Nanobody substitutions against a DUF5659 domain-containing protein

The surface this nanobody covers spans helices, strands and loops of its target, a DUF5659 domain-containing protein from Desulfuromonadia. All structures and outcomes here come from computational prediction, and no binding was measured.

Target sequence: MKTFETESIDLAAFLTAAGNPPTVYLKPNASRALFEFTETEELREAIVSYERGAALPAKKLLTTRSALYREASRVVREGGGR

Starting nanobody: QVQLQESGGGLVQPGGSLRLSCAASGFTINDYGMSWVRQAPGEGREWVSYIYPGVDITYYADSVKGRFTIARDNVKNTLYLLMDSLKSDDTAVYYCARRRTGVRGIKYDENYDVWGQGTQVTVSS

Co-folded model of the target and the binder:
Amino acid sequence: MKTFETESIDLAAFLTAAGNPPTVYLKPNASRALFEFTETEELREAIVSYERGAALPAKKLLTTRSALYREASRVVREGGGR
Amino acid sequence: QVQLQESGGGLVQPGGSLRLSCAASGFTINDYGMSWVRQAPGEGREWVSYIYPGVDITYYADSVKGRFTIARDNVKNTLYLLMDSLKSDDTAVYYCARRRTGVRGIKYDENYDVWGQGTQVTVSS
Repeated sequence: MKTFETESIDLAAFLTAAGNPPTVYLKPNASRALFEFTETEELREAIVSYERGAALPAKKLLTTRSALYREASRVVREGGGR
Repeated sequence: QVQLQESGGGLVQPGGSLRLSCAASGFTINDYGMSWVRQAPGEGREWVSYIYPGVDITYYADSVKGRFTIARDNVKNTLYLLMDSLKSDDTAVYYCARRRTGVRGIKYDENYDVWGQGTQVTVSS
């Protein structure tokens, strides 16, 4: 099983809102979160779509981004607060 | 004390419907990713559905897509699984589970730190 990882919350929010399940974990030895996705045909198509400027409903995208931001912040705080 | 309690299982005919409930206590359900996982007799656990924390983004196993709906009620602090078009293959004990923060993957049992006791669903004529 291959994974795709990104530090870009904008790309991660797009992929998530497009139906690709994310996971969020702490980048080793860093104060930054990584967003991980299973690399499927659907994910690859979504990445291409994003790079070409695809549209999504604005409220869905923005609320998804906010949820990812909150999870990423929690991951960094809990990992960094060791 | 952190707990999950499933209910709503029972005996149904093929083609029937059920709604499972999972009442959460000791934590706010909206703050965590939540899954339904099922286990048929003599089988391992099979991940069924997941809902992302804080937003209604949902995911389903291929075997249940289009038939099952995961939902969250933040007022009642309760997770639901709405099951339609039930088949004999859906016969299993259904568990709800809370996903750990910061772990990788949504389908691995070890990534869930709170489990309910399960509710039995039986689909037979």

Residues are numbered sequentially along each chain, not by an antibody scheme. Each candidate makes one substitution in a binding loop (CDR) of the running best, initially the starting nanobody, and is compared with it.

1. What does tyrosine do in place of Gly102, a CDR3 residue that grazes target Val24, Tyr25 and Val75? Predicted binding is weaker. No reliable pose emerges, so a lack of room for the ring is only a possible explanation.

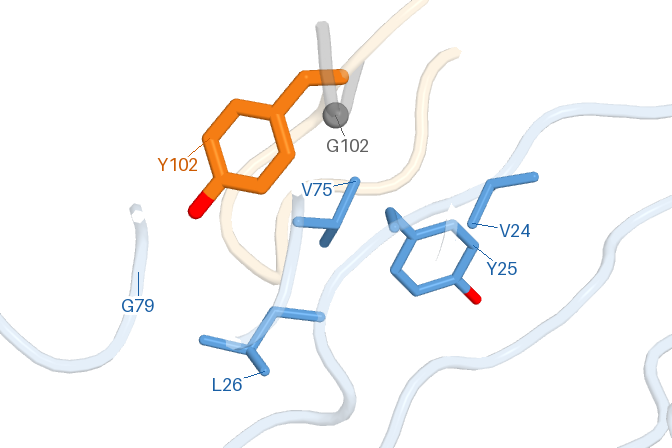
Tyrosine (orange) in place of binder Gly102 (gray), with target residues including Val24, Tyr25 and Val75 in blue. Dashes in these pictures mark polar contacts in a single prediction; the text follows the consensus of the predictions, so the two can differ.

2. Binder Gly105 lightly touches target Thr23 and Glu36. How does aspartate fare in its place? It is predicted to be very damaging, and the binder's placement becomes uncertain. The new carboxylate may repel target Glu36, or the loop may need glycine's flexibility.

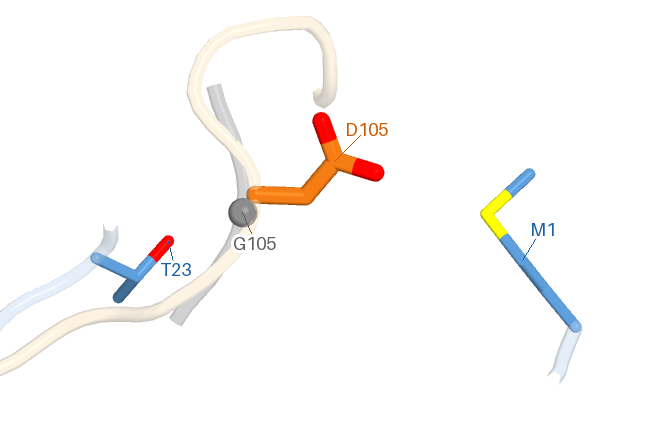
Aspartate in place of binder Gly105, with target Met1 and Thr23.

3. In CDR2, Tyr52 rests against target Pro22, Ala67 and Leu68 and hydrogen-bonds to target Glu71. What follows from lysine in its place? This candidate is expected to be a much weaker binder. It has no dependable pose, but burying a charge in this largely nonpolar patch is probably costly.

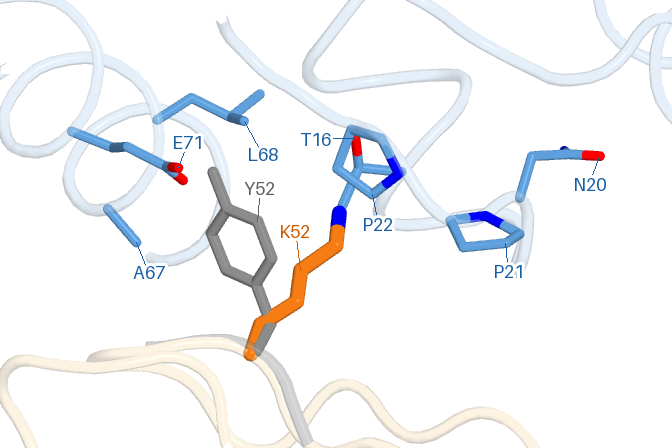
Lysine in place of binder Tyr52, laid onto the earlier design's pose, with target Pro22, Ala67, Leu68 and Glu71.

4. What is the effect of isoleucine in place of Tyr59, which lies against target Asn20 and Pro21? The modelled interface deteriorates, leaving no trustworthy pose. A shorter, branched side chain may cover this target loop less well than a flat ring.

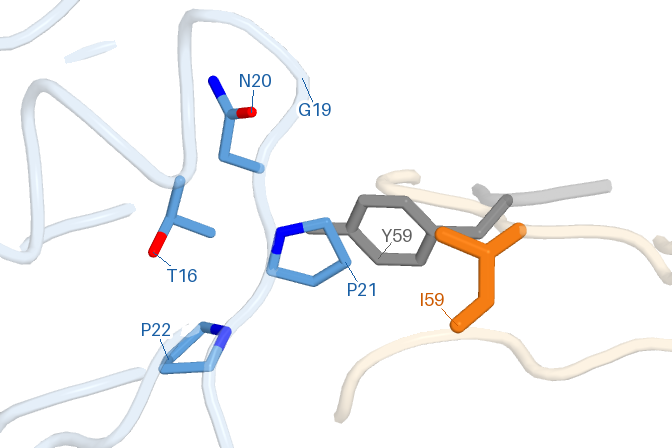
Isoleucine in place of binder Tyr59, with target Asn20, Pro21 and Pro22.

5. How does leucine fare in place of Tyr52, whose ring meets target Pro22, Ala67 and Leu68 and which hydrogen-bonds to target Glu71? Predicted binding is much stronger, and this becomes the running best. Leu52 nestles against target Thr16 and Pro22. Elsewhere, the backbone of binder Gly54 hydrogen-bonds to target Arg70, binder Ile57 meets target Lys60, and binder Tyr59 hydrogen-bonds to the backbone of target Thr16. A compact, uncharged side chain plausibly lets CDR2 settle more closely.

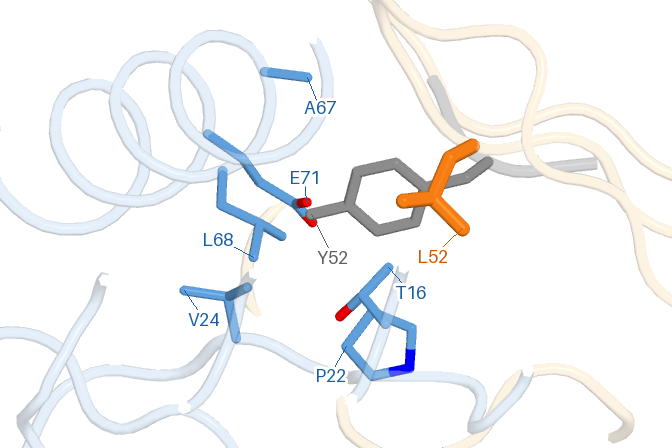
Leucine in place of binder Tyr52, with target Thr16, Pro22, Ala67, Leu68 and Glu71.

6. Binder Ile57 now leans on target Lys60. What happens with tyrosine in its place? The modelled interface deteriorates sharply. The tyrosine touches target Thr16, Ala17, Lys60 and Thr64, hydrogen-bonding to the last. However, binder Gly54 and Tyr59 lose their new hydrogen bonds, and Tyr59 leaves target Gly19, suggesting that the ring displaces its neighbors.

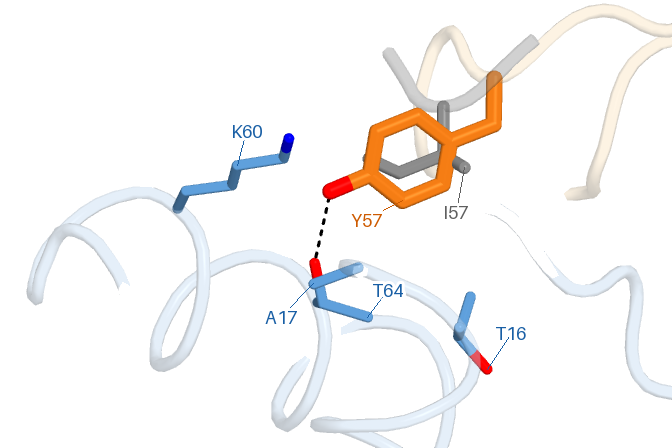
Tyrosine in place of binder Ile57, with target Thr16, Ala17, Lys60 and Thr64.

7. What comes of arginine in place of Thr101, a CDR3 residue lying against target Arg74 and Val75? It is predicted to be advantageous and is carried forward. Arg101 keeps those contacts and forms salt bridges with target Glu71 and Glu78, while binder Asp31 gains packing and a salt bridge with target Arg74. These attractions apparently outweigh having the new positive charge near target Arg74.

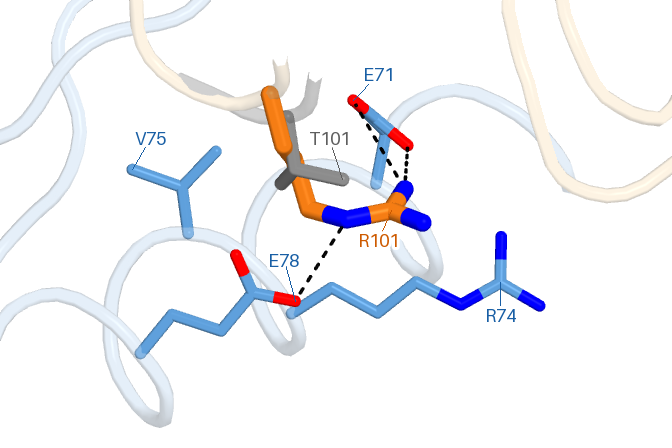
Arginine in place of binder Thr101, with target Glu71, Arg74, Val75 and Glu78.

8. Pro53 of CDR2 sits against target Glu71. How does lysine do in its place? Predicted binding is far weaker, and the complex cannot be modelled with confidence. The loop may depend on proline's constrained backbone.

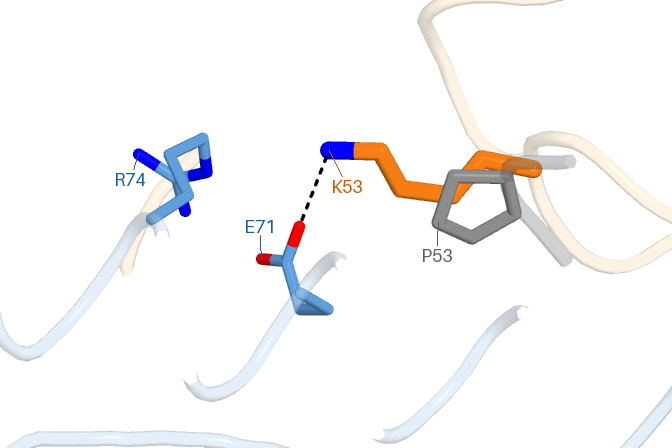
Lysine in place of binder Pro53, with target Glu71 and Arg74.

9. What about valine in place of Gly54, which only brushes target Ala67? The substitution is predicted to be very harmful. Valine makes fuller contact with that alanine, which does not explain the loss; a branched residue may strain the CDR2 turn.

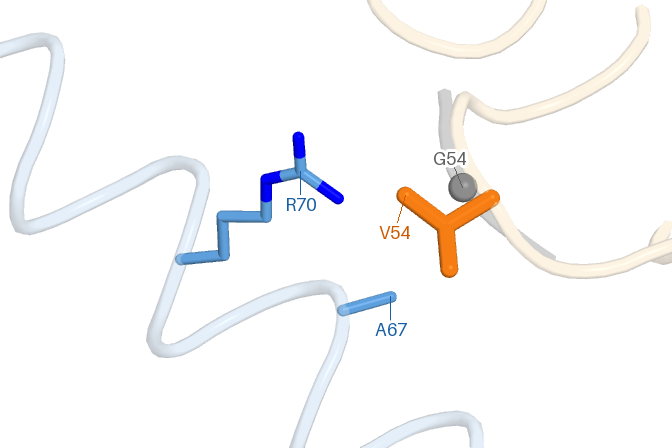
Valine in place of binder Gly54, with target Ala67 and Arg70.

10. In CDR3, Arg104 forms salt bridges with target Glu5 and Glu36 and lies along target Tyr25 and Glu36. What does phenylalanine do in its place? The candidate is expected to be a far weaker binder. Its pose is unresolved, but a neutral ring could not replace the charge pairing with these acidic strands.

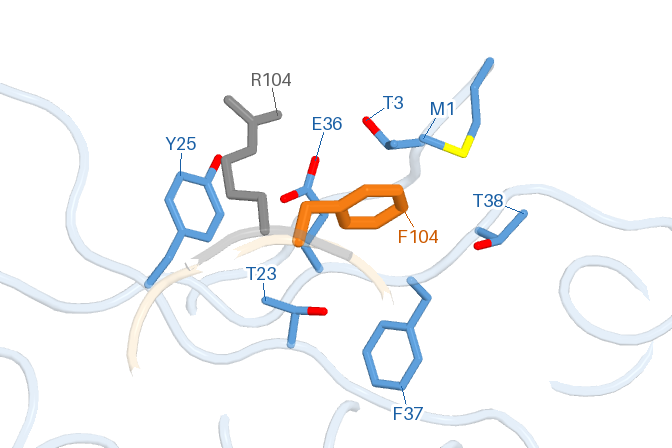
Phenylalanine in place of binder Arg104, with target Thr23, Tyr25 and Glu36.

11. Binder Val103 makes glancing contact with target Thr23 and Val24. What results from threonine in its place? The modelled interface improves, giving a new running best. Thr103 touches the same residues just as lightly, but the backbone of binder Gly105 gains a hydrogen bond to target Thr23, while binder Ile106 loses its contact there. The benefit may be indirect, through a shift in the loop.

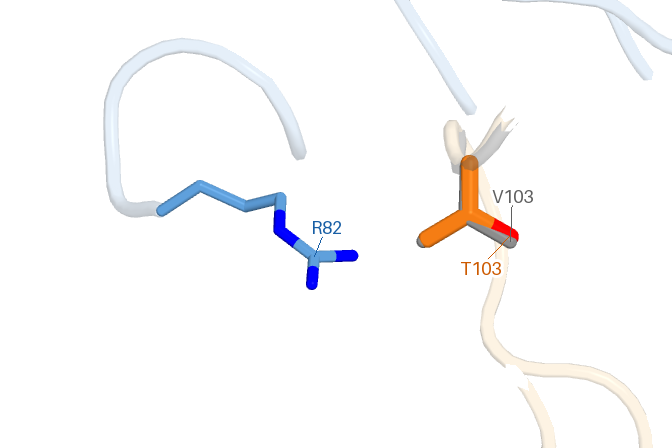
Threonine in place of binder Val103, with target Arg82.

12. How does histidine fare in place of Arg99, which rests on target Thr23? It is predicted to be tolerated, with no clear change, so the running best keeps arginine. Histidine only skims that threonine, suggesting that close packing here contributes little.

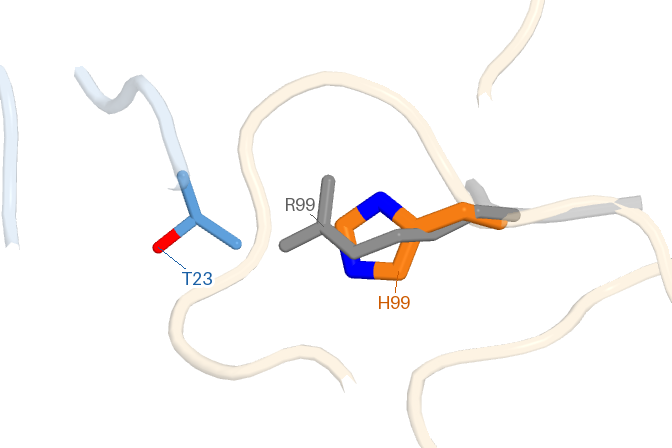
Histidine in place of binder Arg99, with target Thr23.

13. What happens with isoleucine in place of Pro53, which contacts target Glu71? The modelled interface deteriorates greatly. Isoleucine keeps that contact, and binder Ile57 gains target Ala17 and Thr64. Yet binder Asp31 loses its backbone hydrogen bond to target Arg74, and binder Val55 and Tyr59 part from target Thr63 and Pro22, respectively. As with lysine, losing proline probably alters the loop's shape.

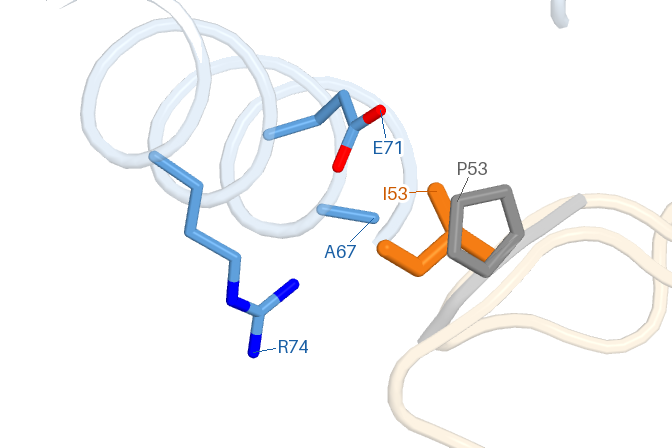
Isoleucine in place of binder Pro53, with target Ala67, Glu71 and Arg74.

14. What is the effect of asparagine in place of Ile57, which still abuts target Lys60? It is predicted to be harmless but no clear gain, and isoleucine stays. Asn57 hydrogen-bonds to target Thr64, while binder Tyr59 loses its hydrogen bond to the backbone of target Asn20 and its contact with target Pro22. These changes may roughly cancel.

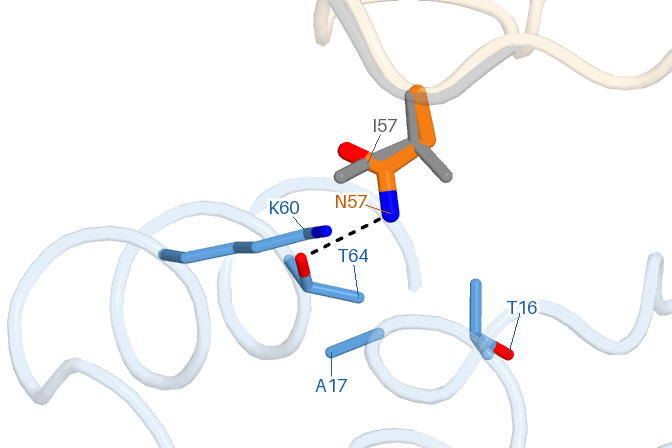
Asparagine in place of binder Ile57, with target Lys60 and Thr64.

15. Binder Arg101 pairs with target Glu71 and Glu78 and lies against target Arg74 and Val75. What does serine do in its place? Predicted binding is much weaker. Serine hydrogen-bonds to target Glu71 but cannot form salt bridges. Binder Asp31 also loses its packing and salt bridge with target Arg74, and binder Pro53 leaves target Glu71. Length and charge probably both matter here.

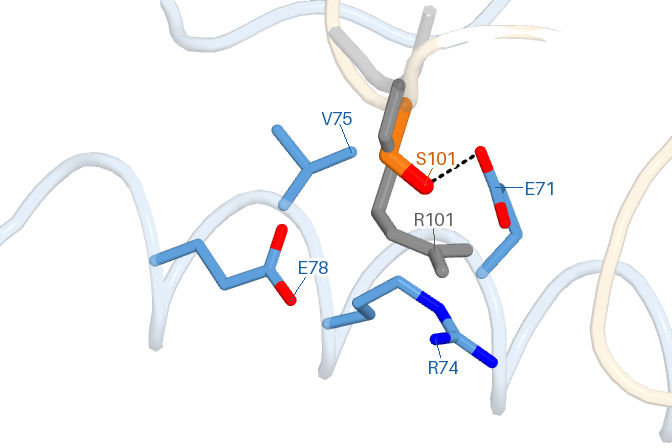
Serine in place of binder Arg101, with target Glu71, Arg74, Val75 and Glu78.

16. With Thr103 now in the binder, how does phenylalanine fare in place of Arg104, still paired with target Glu5 and Glu36 and touching target Tyr25? It is again predicted to be very damaging. This time the ring settles against target Met1, Thr3, Glu36 and Phe37, while binder Pro53 loses contact with target Glu71. The new packing seems a poor exchange for the salt bridges.

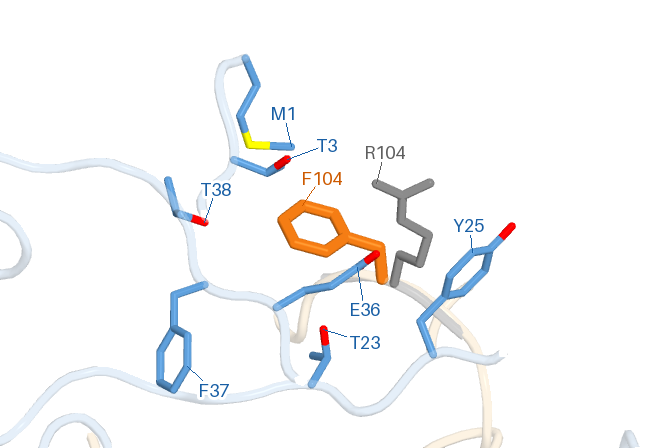
Phenylalanine in place of binder Arg104, with target Met1, Thr3, Glu36 and Phe37.

17. What follows from phenylalanine in place of Tyr108, a CDR3 residue that just reaches target Met1? Removing the hydroxyl is predicted to be very harmful. Phe108 has no consistent target contact. Binder Tyr59 loses its hydrogen bond to the backbone of target Asn20, and target Thr23 loses both its packing with binder Arg99 and its hydrogen bond to binder Gly105. The residue's own contacts do not explain this; the hydroxyl may help organize CDR3.

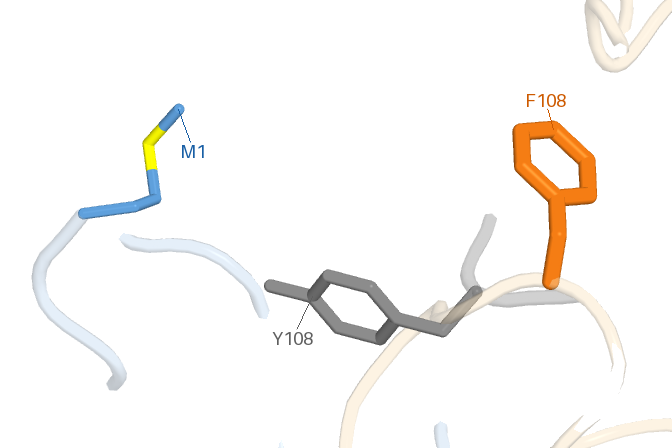
Phenylalanine in place of binder Tyr108, with target Met1.

The best design overall is candidate 11, with leucine in place of Tyr52, arginine in place of Thr101 and threonine in place of Val103. It is expected to be a much stronger binder than the start, and its interface is modelled with confidence.

Its sequence: QVQLQESGGGLVQPGGSLRLSCAASGFTINDYGMSWVRQAPGEGREWVSYILPGVDITYYADSVKGRFTIARDNVKNTLYLLMDSLKSDDTAVYYCARRRRGTRGIKYDENYDVWGQGTQVTVSS

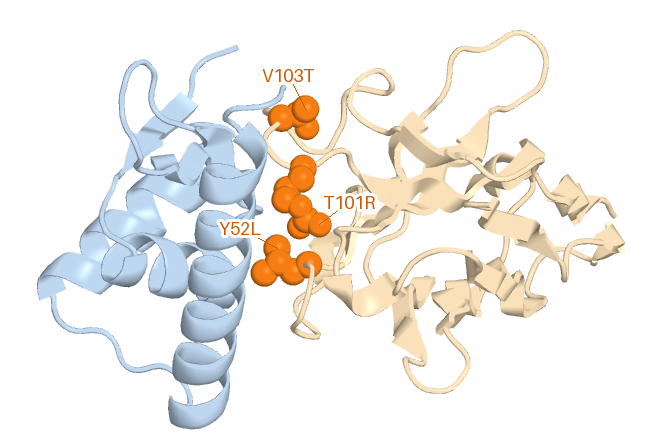
The whole final complex, with the target pale blue, the binder pale orange and the side chains that differ from the start as orange spheres.

Against this target, the predictions favor long, positive side chains facing the acidic patches: binder Arg101 for the helical target residues Glu71 and Glu78, and binder Arg104 for target Glu5 and Glu36 on the strands. In CDR1, Asp31 complements target Arg74. In CDR2 they favor a compact nonpolar Leu52 against target Thr16 and Pro22, and Tyr59 to cover the target loop from Gly19 to Pro22 and hydrogen-bond to the nearby backbone.

Among the binder's supporting positions, the predictions favor Thr103 and the retention of Pro53, Gly54, Gly102, Gly105 and Tyr108, although several make little direct contact. Histidine at binder position 99 and asparagine at 57 appear acceptable. The binder changes they argue against are lysine at 52, a bulky ring at 57, added side chains at those glycines, and loss of the arginine at 101 or 104.